Student: What chemical problem does this site on FliS, a flagellar secretion chaperone from Bacillales, pose for a nanobody?

Tutor: Its helices set greasy side chains beside both acidic and basic ones, and a nearby strand offers backbone hydrogen bonds. A binder has to cover the hydrophobic surface without stranding the charges. All structures and binding changes here are computed, not measured.

Student: The target sequence is MAINNPYRTYQKQAVTTAKPEELTFMLYQGMVKFIRLSKMSLQNKNIEEAHSYNLRVQDILSELMVTLKQGNTIADHLLPIYDYMKYRLIEANLHKKLDLLEEVEGYAVELSETWSAAMKVNKTNN

The starting nanobody is DVQLQASGGGSVQAGGSLRLSCVASQNIDSFLLIGWYRQVPGSQRERVALIFDGNLIYAGSVEGRFTISRDNAKNSIYLQMNNLKPEDSAVYYCRAIDGREYWGQGTQVTVSS

Co-folded model of the target and the binder:
């Protein structure tokens, strides 16, 4: 019998205060997590579980979009990217395509790493 | 479709407290993103408090004063607002996301000095 990771099925409440850019980073990390879970579920032939994790990523993308309509130049660049990721995730669920999940994972990782690097520059004033 | 009904707004003196409630028309236990937002006319929406993947996340402006919670048996989320300040005056909206986004209608909070 495989031993399940208790943190996969159990969530502990954590309380944090986050600046807007820190919340964005947390959402990007959440996307990477759920894309990877979706991929693992699909590889294990757990189709319904894979679709459920995929929908979690789509929910995160919807949350990311809620603050982007405010006339920000960065928002104008990010909105099409988020929209495309969501479209590809919908396609991945329709066709059960692992390679589409891998494509979106690549975008999520790049977003996460780029955002993290930008936050480090801001902290050092360099 | 899920319907969200927000209530509990009102007028209060600075330093006072209010508790906002948001009742969902169906179970929302599995929703990844549930939260409270506020908006002053002419301004952008501000996230106030969010439940995301088991984390409770607060805006810096409300840290230590506001508490988000949920009661899954009642399909409800709450925002306990303590030590209210005039700058907390806004229309407050609850939101939940599960493949689709759902918004409650706003409830007005007015804090007088």
């Amino acid at each position: 019998m495989a031993i399940n990771n208790p943190y996969r099925t159990y969530q502990k409440q954590a309380v944090t205060t986050a600046k807007p850019e820190e919340l964005t980073f947390m959402l990007y990390q959440g996307m990477v997590k759920f894309i990877r879970l979706s991929k693992m579920s699909l590889q294990n032939k757990n189709i319904e579980e894979a679709h459920s994790y995929n929908l979690r990523v789509q929910d995160i993308l919807s949350e990311l979009m809620v603050t982007l309509k405010q006339g920000n130049t960065i928002a104008d660049h990010l909105l099409p990217i988020y929209d495309y990721m969501k479209y590809r995730l919908i396609e991945a669920n329709l066709h059960k395509k692992l390679d589409l999940l891998e494509e979106v994972e690549g975008y999520a990782v790049e977003l996460s790493e780029t955002w993290s690097a930008a936050m480090k520059v801001n902290k050092t004033n360099n | 479709d899920v319907q969200l009904q927000a209530s509990g707004g009102g007028s209060v003196q600075a330093g006072g407290s209010l508790r906002l409630s948001c009742v969902a028309s169906q179970n929302i236990d599995s929703f990844l993103l549930i939260g409270w937002y506020r908006q002053v006319p002419g301004s952008q929406r501000e996230r106030v408090a969010l439940i995301f993947d088991g984390n409770l996340i607060y805006a810096g402006s409300v840290e230590g004063r506001f508490t988000i919670s949920r009661d899954n048996a009642k399909n409800s989320i709450y925002l306990q607002m303590n030590n209210l300040k005039p700058e907390d005056s806004a229309v407050y909206y609850c939101r939940a996301i599960d493949g689709r986004e759902y918004w409650g209608q706003g409830t007005q909070v007015t804090v007088s000095s």

Numbering runs sequentially along each chain, with no antibody scheme. Each mutant is compared with the working design, the best so far.

The binder's Leu33 in CDR1 lies against the target's Asp59 and Glu63, and its Phe52 in CDR2 against the target's Leu27 and Ile60. Does L33R+F52W make a better binder?

Tutor: No, a worse one is predicted, with no reliable placement on the target. Arginine might suit the acids and tryptophan might crowd the hydrophobic patch, but their effects can't be separated.

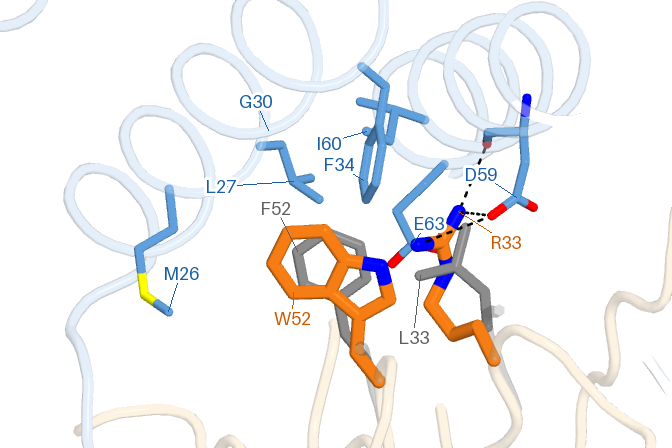
L33R+F52W near the target's Leu27, Asp59, Ile60 and Glu63, with old side chains gray, new ones orange and target residues blue. These views use one predicted model apiece and draw its polar contacts as dashes; only those that persist from model to model count as bonds in the text.

Student: Ala59 in CDR2 grazes the target's Thr17. Arg95 in CDR3 forms a salt bridge with the target's Glu63 and touches its Val66. What's the outcome of A59K+R95I?

Tutor: A predicted reduction in binding, and the complex is uncertain. Isoleucine cannot make that salt bridge, a plausible cost, though the lysine may contribute.

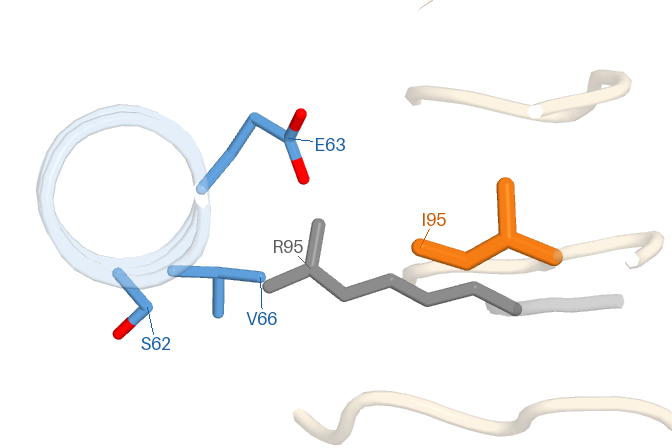
R95I beside the target's Ser62, Glu63 and Val66.

Student: The backbone of Gly99 in CDR3 hydrogen-bonds to the target's Asp59. G99E: good idea or bad?

Tutor: Bad; predicted binding drops, and no dependable pose emerges. A new acid near that aspartate may be unwelcome in this setting.

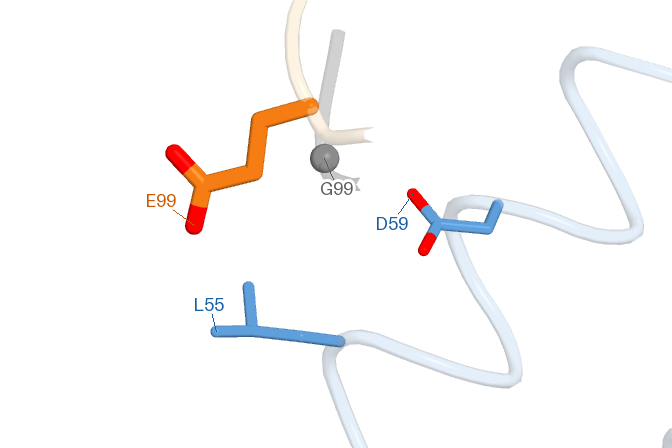
G99E with the target's Leu55 and Asp59.

Student: I'm thinking about F52I+R95K, changing the binder's ring on the target's Leu27 and Ile60 and its bridge to the target's Glu63. Worth it?

Tutor: Probably not; binding is predicted to fall, and the docking is unresolved. Greasiness and charge are preserved, so shape or reach may matter at either position.

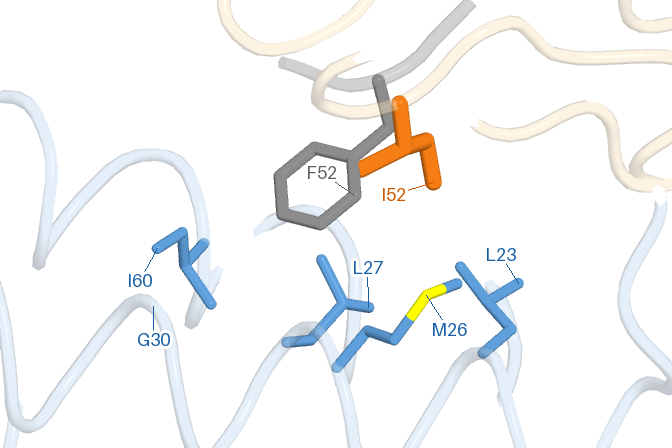
F52I among the target's Leu23, Met26, Leu27 and Ile60.

Student: Phe31 in CDR1 only brushes the target's Arg56, while Gly99 bonds to the target's Asp59. Does F31Q+G99E improve binding?

Tutor: No, it's predicted to be about the same. Gln31 also brushes Arg56, and Glu99 finds no lasting partner. The contacts don't explain why G99E is tolerated here but not alone, so its cost seems to depend on context.

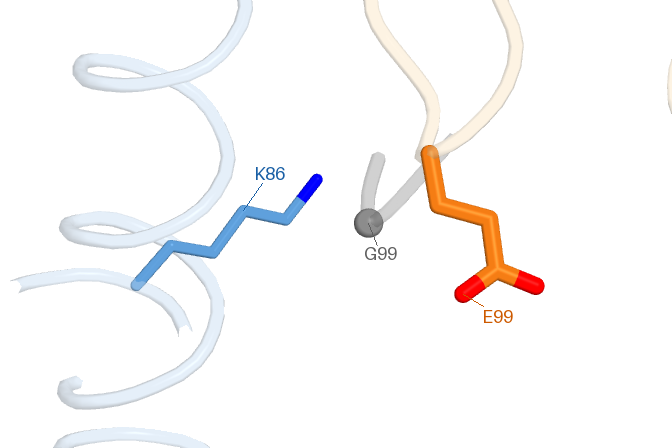
G99E and the target's Lys86, with the old binder laid onto the new pose.

Student: Ile57 in CDR2 nestles against the target's Thr16, Leu23 and Met26. What comes of I57L?

Tutor: Weaker predicted binding, without a trustworthy pose. Isoleucine branches closer to the backbone than leucine, which may suit this junction of strand and helix.

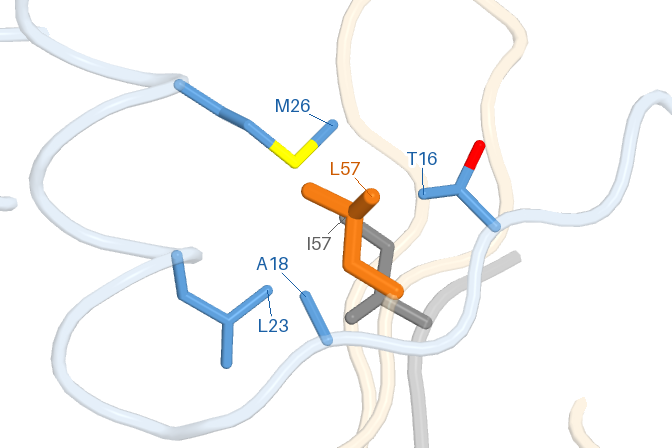
I57L with the target's Thr16, Ala18, Leu23 and Met26.

Student: In CDR3, Ile97 rests on the target's Asp59 and Glu63, and Asp98 sits near that same Asp59. Is I97L+D98K a good idea?

Tutor: Yes, predicted affinity rises, and this becomes the working design. Leu97 keeps both contacts, while Lys98 only skims Asp59. Removing a repulsion between acids could help, but the mutations share the credit. Elsewhere, the binder's Leu32 trades the target's Phe34 for Asp59, and its Tyr37 and Arg47 lose hydrogen bonds to the target's Glu63.

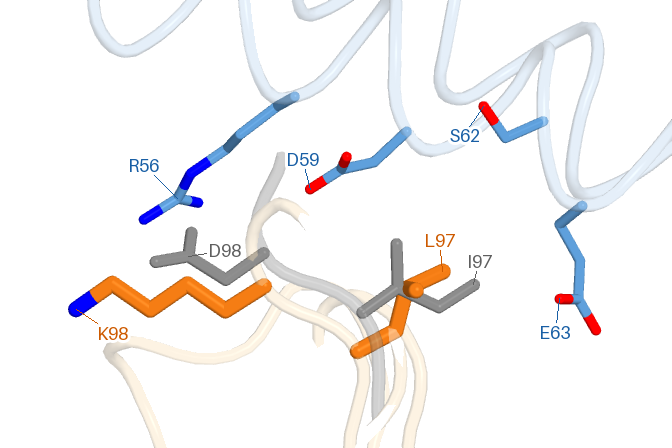
I97L+D98K near the target's Arg56, Asp59, Ser62 and Glu63.

Student: Leu32 in CDR1 now touches the target's Asp59 and Ile60. Is L32F worth it?

Tutor: Probably, yes. A large gain in binding is predicted, so it joins the working design. Phe32 keeps those neighbours and reaches the target's Phe34 and Arg56. The broader ring likely fills the space better, offering an aromatic surface to both phenylalanine and arginine. The pose also shifts, and the binder's Tyr37 regains its hydrogen bond to the target's Glu63.

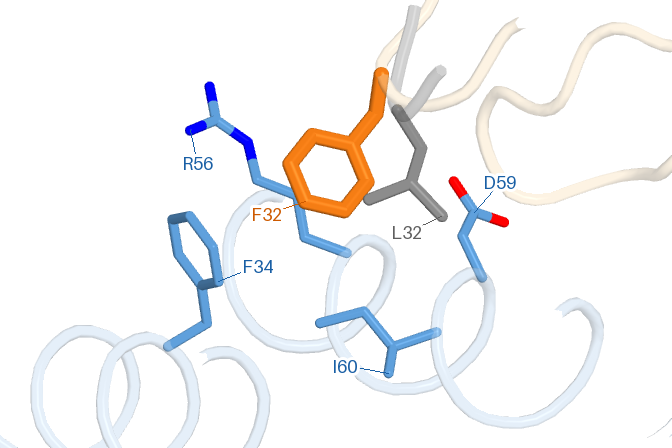
L32F among the target's Phe34, Arg56, Asp59 and Ile60.

Student: The binder's Leu97 now leans on just the target's Asp59. Does going back with L97I make a better binder?

Tutor: No, a far worse one is predicted. Ile97 touches both Asp59 and Glu63, while the binder's Arg47 loses the target's Thr67. The contacts hardly explain so large a drop, but this isolates leucine's value in the Phe32 background. Perhaps its branching suits the shifted pose.

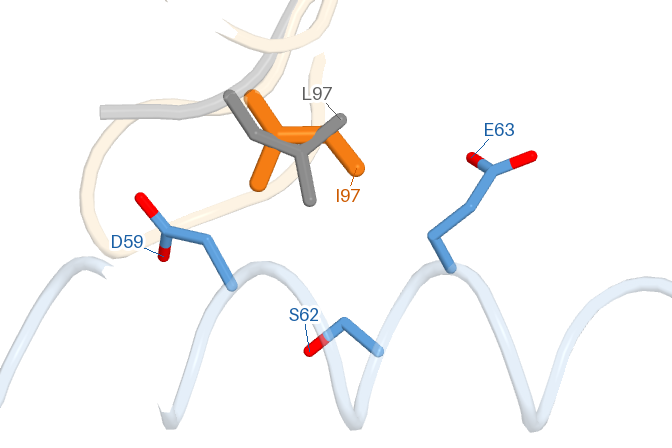
L97I beside the target's Asp59, Ser62 and Glu63.

Student: The binder's Arg95 now hydrogen-bonds to the backbone of the target's Ser62, besides bridging to Glu63 and touching Val66. What's the outcome of R95Y?

Tutor: A large predicted reduction, with no credible docking. Tyrosine supplies bulk and a hydroxyl, but probably cannot replace a positive group that serves two partners.

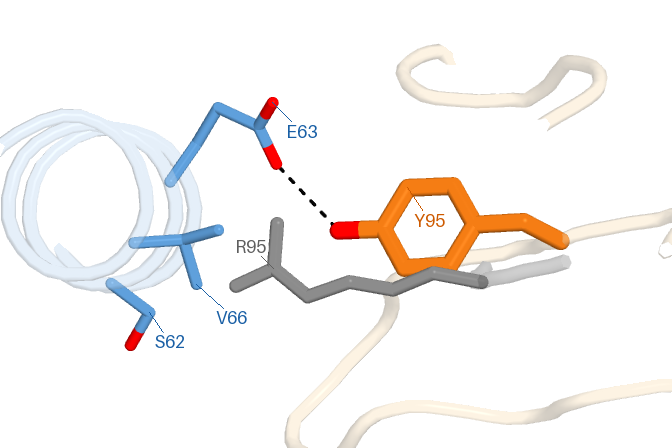
R95Y with the target's Ser62, Glu63 and Val66.

Student: In CDR2, Gly54 makes a backbone hydrogen bond with the target's Ala14, and Asn55 touches the target's Met26. G54D+N55T: good or bad?

Tutor: Neither, really. Predicted binding holds steady, and the working design stays. Asp54 keeps the backbone bond, and Thr55 contacts Ala14 instead of Met26. This turn may rely mostly on its main chain.

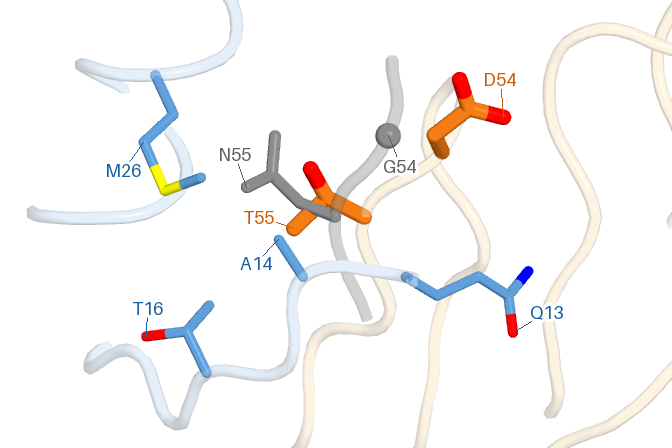
G54D+N55T near the target's Gln13, Ala14, Thr16 and Met26.

Student: The binder's Leu56 pairs its backbone with the target's Ala14 and Thr16 and lies against Val15. Is L56I worthwhile?

Tutor: Not for binding; no real change is expected, so Leu56 stays. Ile56 preserves all of that and adds the target's Gln13. Strand pairing probably does the work with either side chain.

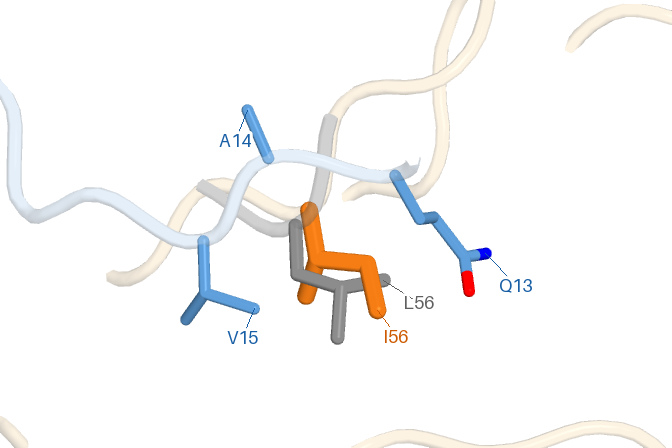
L56I alongside the target's Gln13, Ala14 and Val15.

Student: The binder's Lys98 skims the target's Asp59, to which Gly99 hydrogen-bonds. Does K98S+G99E give a better binder?

Tutor: No, a much worse one is predicted, and its position is uncertain. The loop loses a positive charge and gains a negative one near an acid. That could explain it, though neither mutation can be blamed alone.

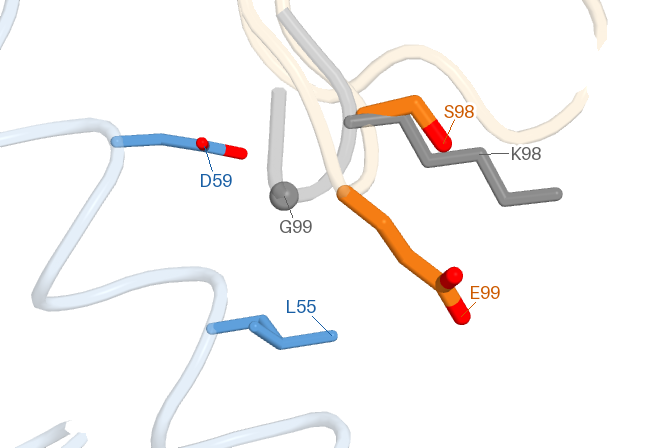
K98S+G99E near the target's Leu55 and Asp59, with the mutant laid onto the earlier design's pose.

Student: Asp53 in CDR2 forms a salt bridge with the target's Lys33 and touches Phe34, while Gly99 holds the target's Asp59. What follows from D53N+G99D?

Tutor: A steep reduction in predicted binding, with no convincing complex. Asn53 lacks the charge for that bridge, and Asp99 adds an acid near Asp59. Either or both could be responsible.

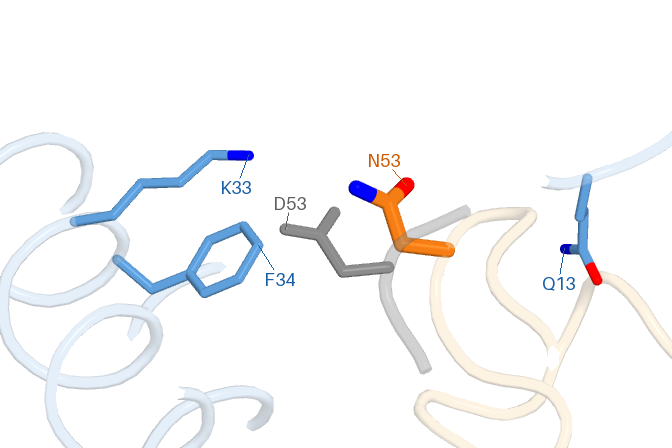
D53N near the target's Gln13, Lys33 and Phe34, with the mutant laid onto the earlier design's pose.

Student: Back to the binder's Arg95, which engages the target's Ser62, Glu63 and Val66. R95H: good idea or bad?

Tutor: Bad; modelled binding drops. His95 makes only glancing contact with Glu63 and Val66, and the binder's Leu33 and Leu97 pick up contacts that don't compensate. Histidine is shorter and usually neutral, which likely costs the salt bridge and hydrogen bond.

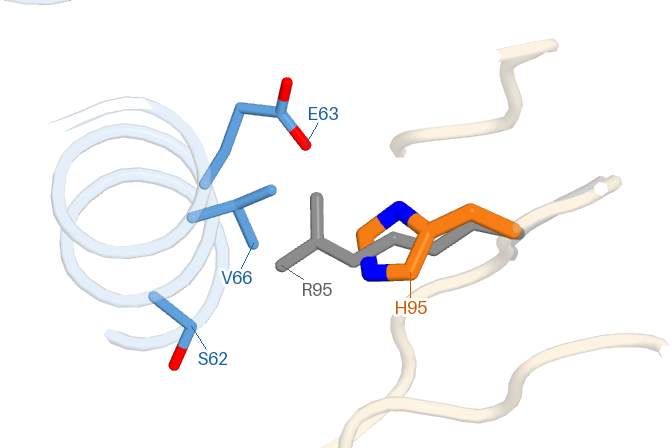
R95H beside the target's Ser62, Glu63 and Val66.

Student: What about R95V, replacing the same arginine at the target's Ser62, Glu63 and Val66? Worth it?

Tutor: Probably not; binding is predicted to fall sharply, and no pose is secure. Valine is greasy enough for Val66, but presumably too short, and it offers nothing to the polar partners.

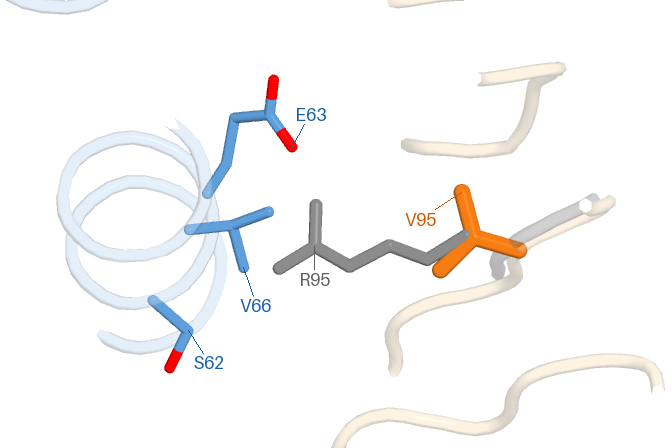
R95V with the target's Ser62, Glu63 and Val66.

Student: Which design comes out best overall?

Tutor: The one carrying L32F+I97L+D98K, predicted to bind far better than the start, with a confidently modelled interface.

Its sequence is DVQLQASGGGSVQAGGSLRLSCVASQNIDSFFLIGWYRQVPGSQRERVALIFDGNLIYAGSVEGRFTISRDNAKNSIYLQMNNLKPEDSAVYYCRALKGREYWGQGTQVTVSS

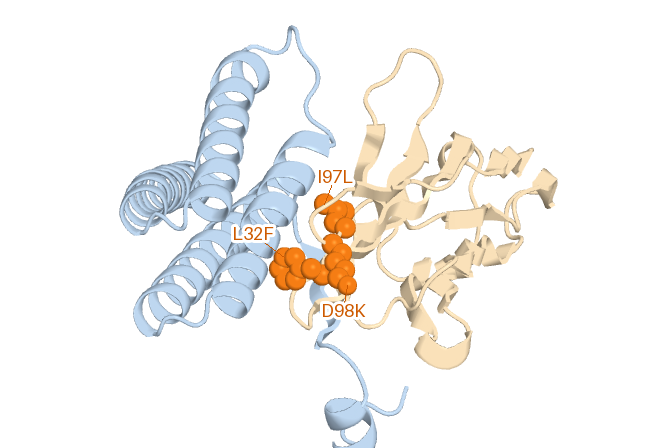
The whole final complex, with the target pale blue, the binder pale orange and side chains that differ from the start as orange spheres.

Student: So what does this target want from a binder?

Tutor: The predictions favor an aromatic ring at binder position 32, against the target's Phe34, Arg56 and Ile60, and leucine at 97 beside the target's Asp59. They favor arginine at 95, with the reach and charge to meet the target's Ser62 and Glu63. Every mutant replacing it fares worse. The binder's framework Tyr37 and Arg47 also engage that glutamate.

In CDR2, they favor isoleucine at 57 against the target's Leu23 and Met26, and backbone pairing from binder residues 54, 56 and 58 with the target's strand, Ala14 to Ala18. Positions 54 to 56 tolerate the side chains tried. The binder's Phe52 on the hydrophobic patch, Asp53 at the target's Lys33, and Lys98 look worth keeping, though each is only tested in combination.

The predictions argue against acids at binder positions 98 and 99, near the target's Asp59, with F31Q+G99E a tolerated exception. They also warn against assuming that leucine and isoleucine are interchangeable: the swap is neutral at binder position 56 but costly at 57 and, with Phe32 present, at 97.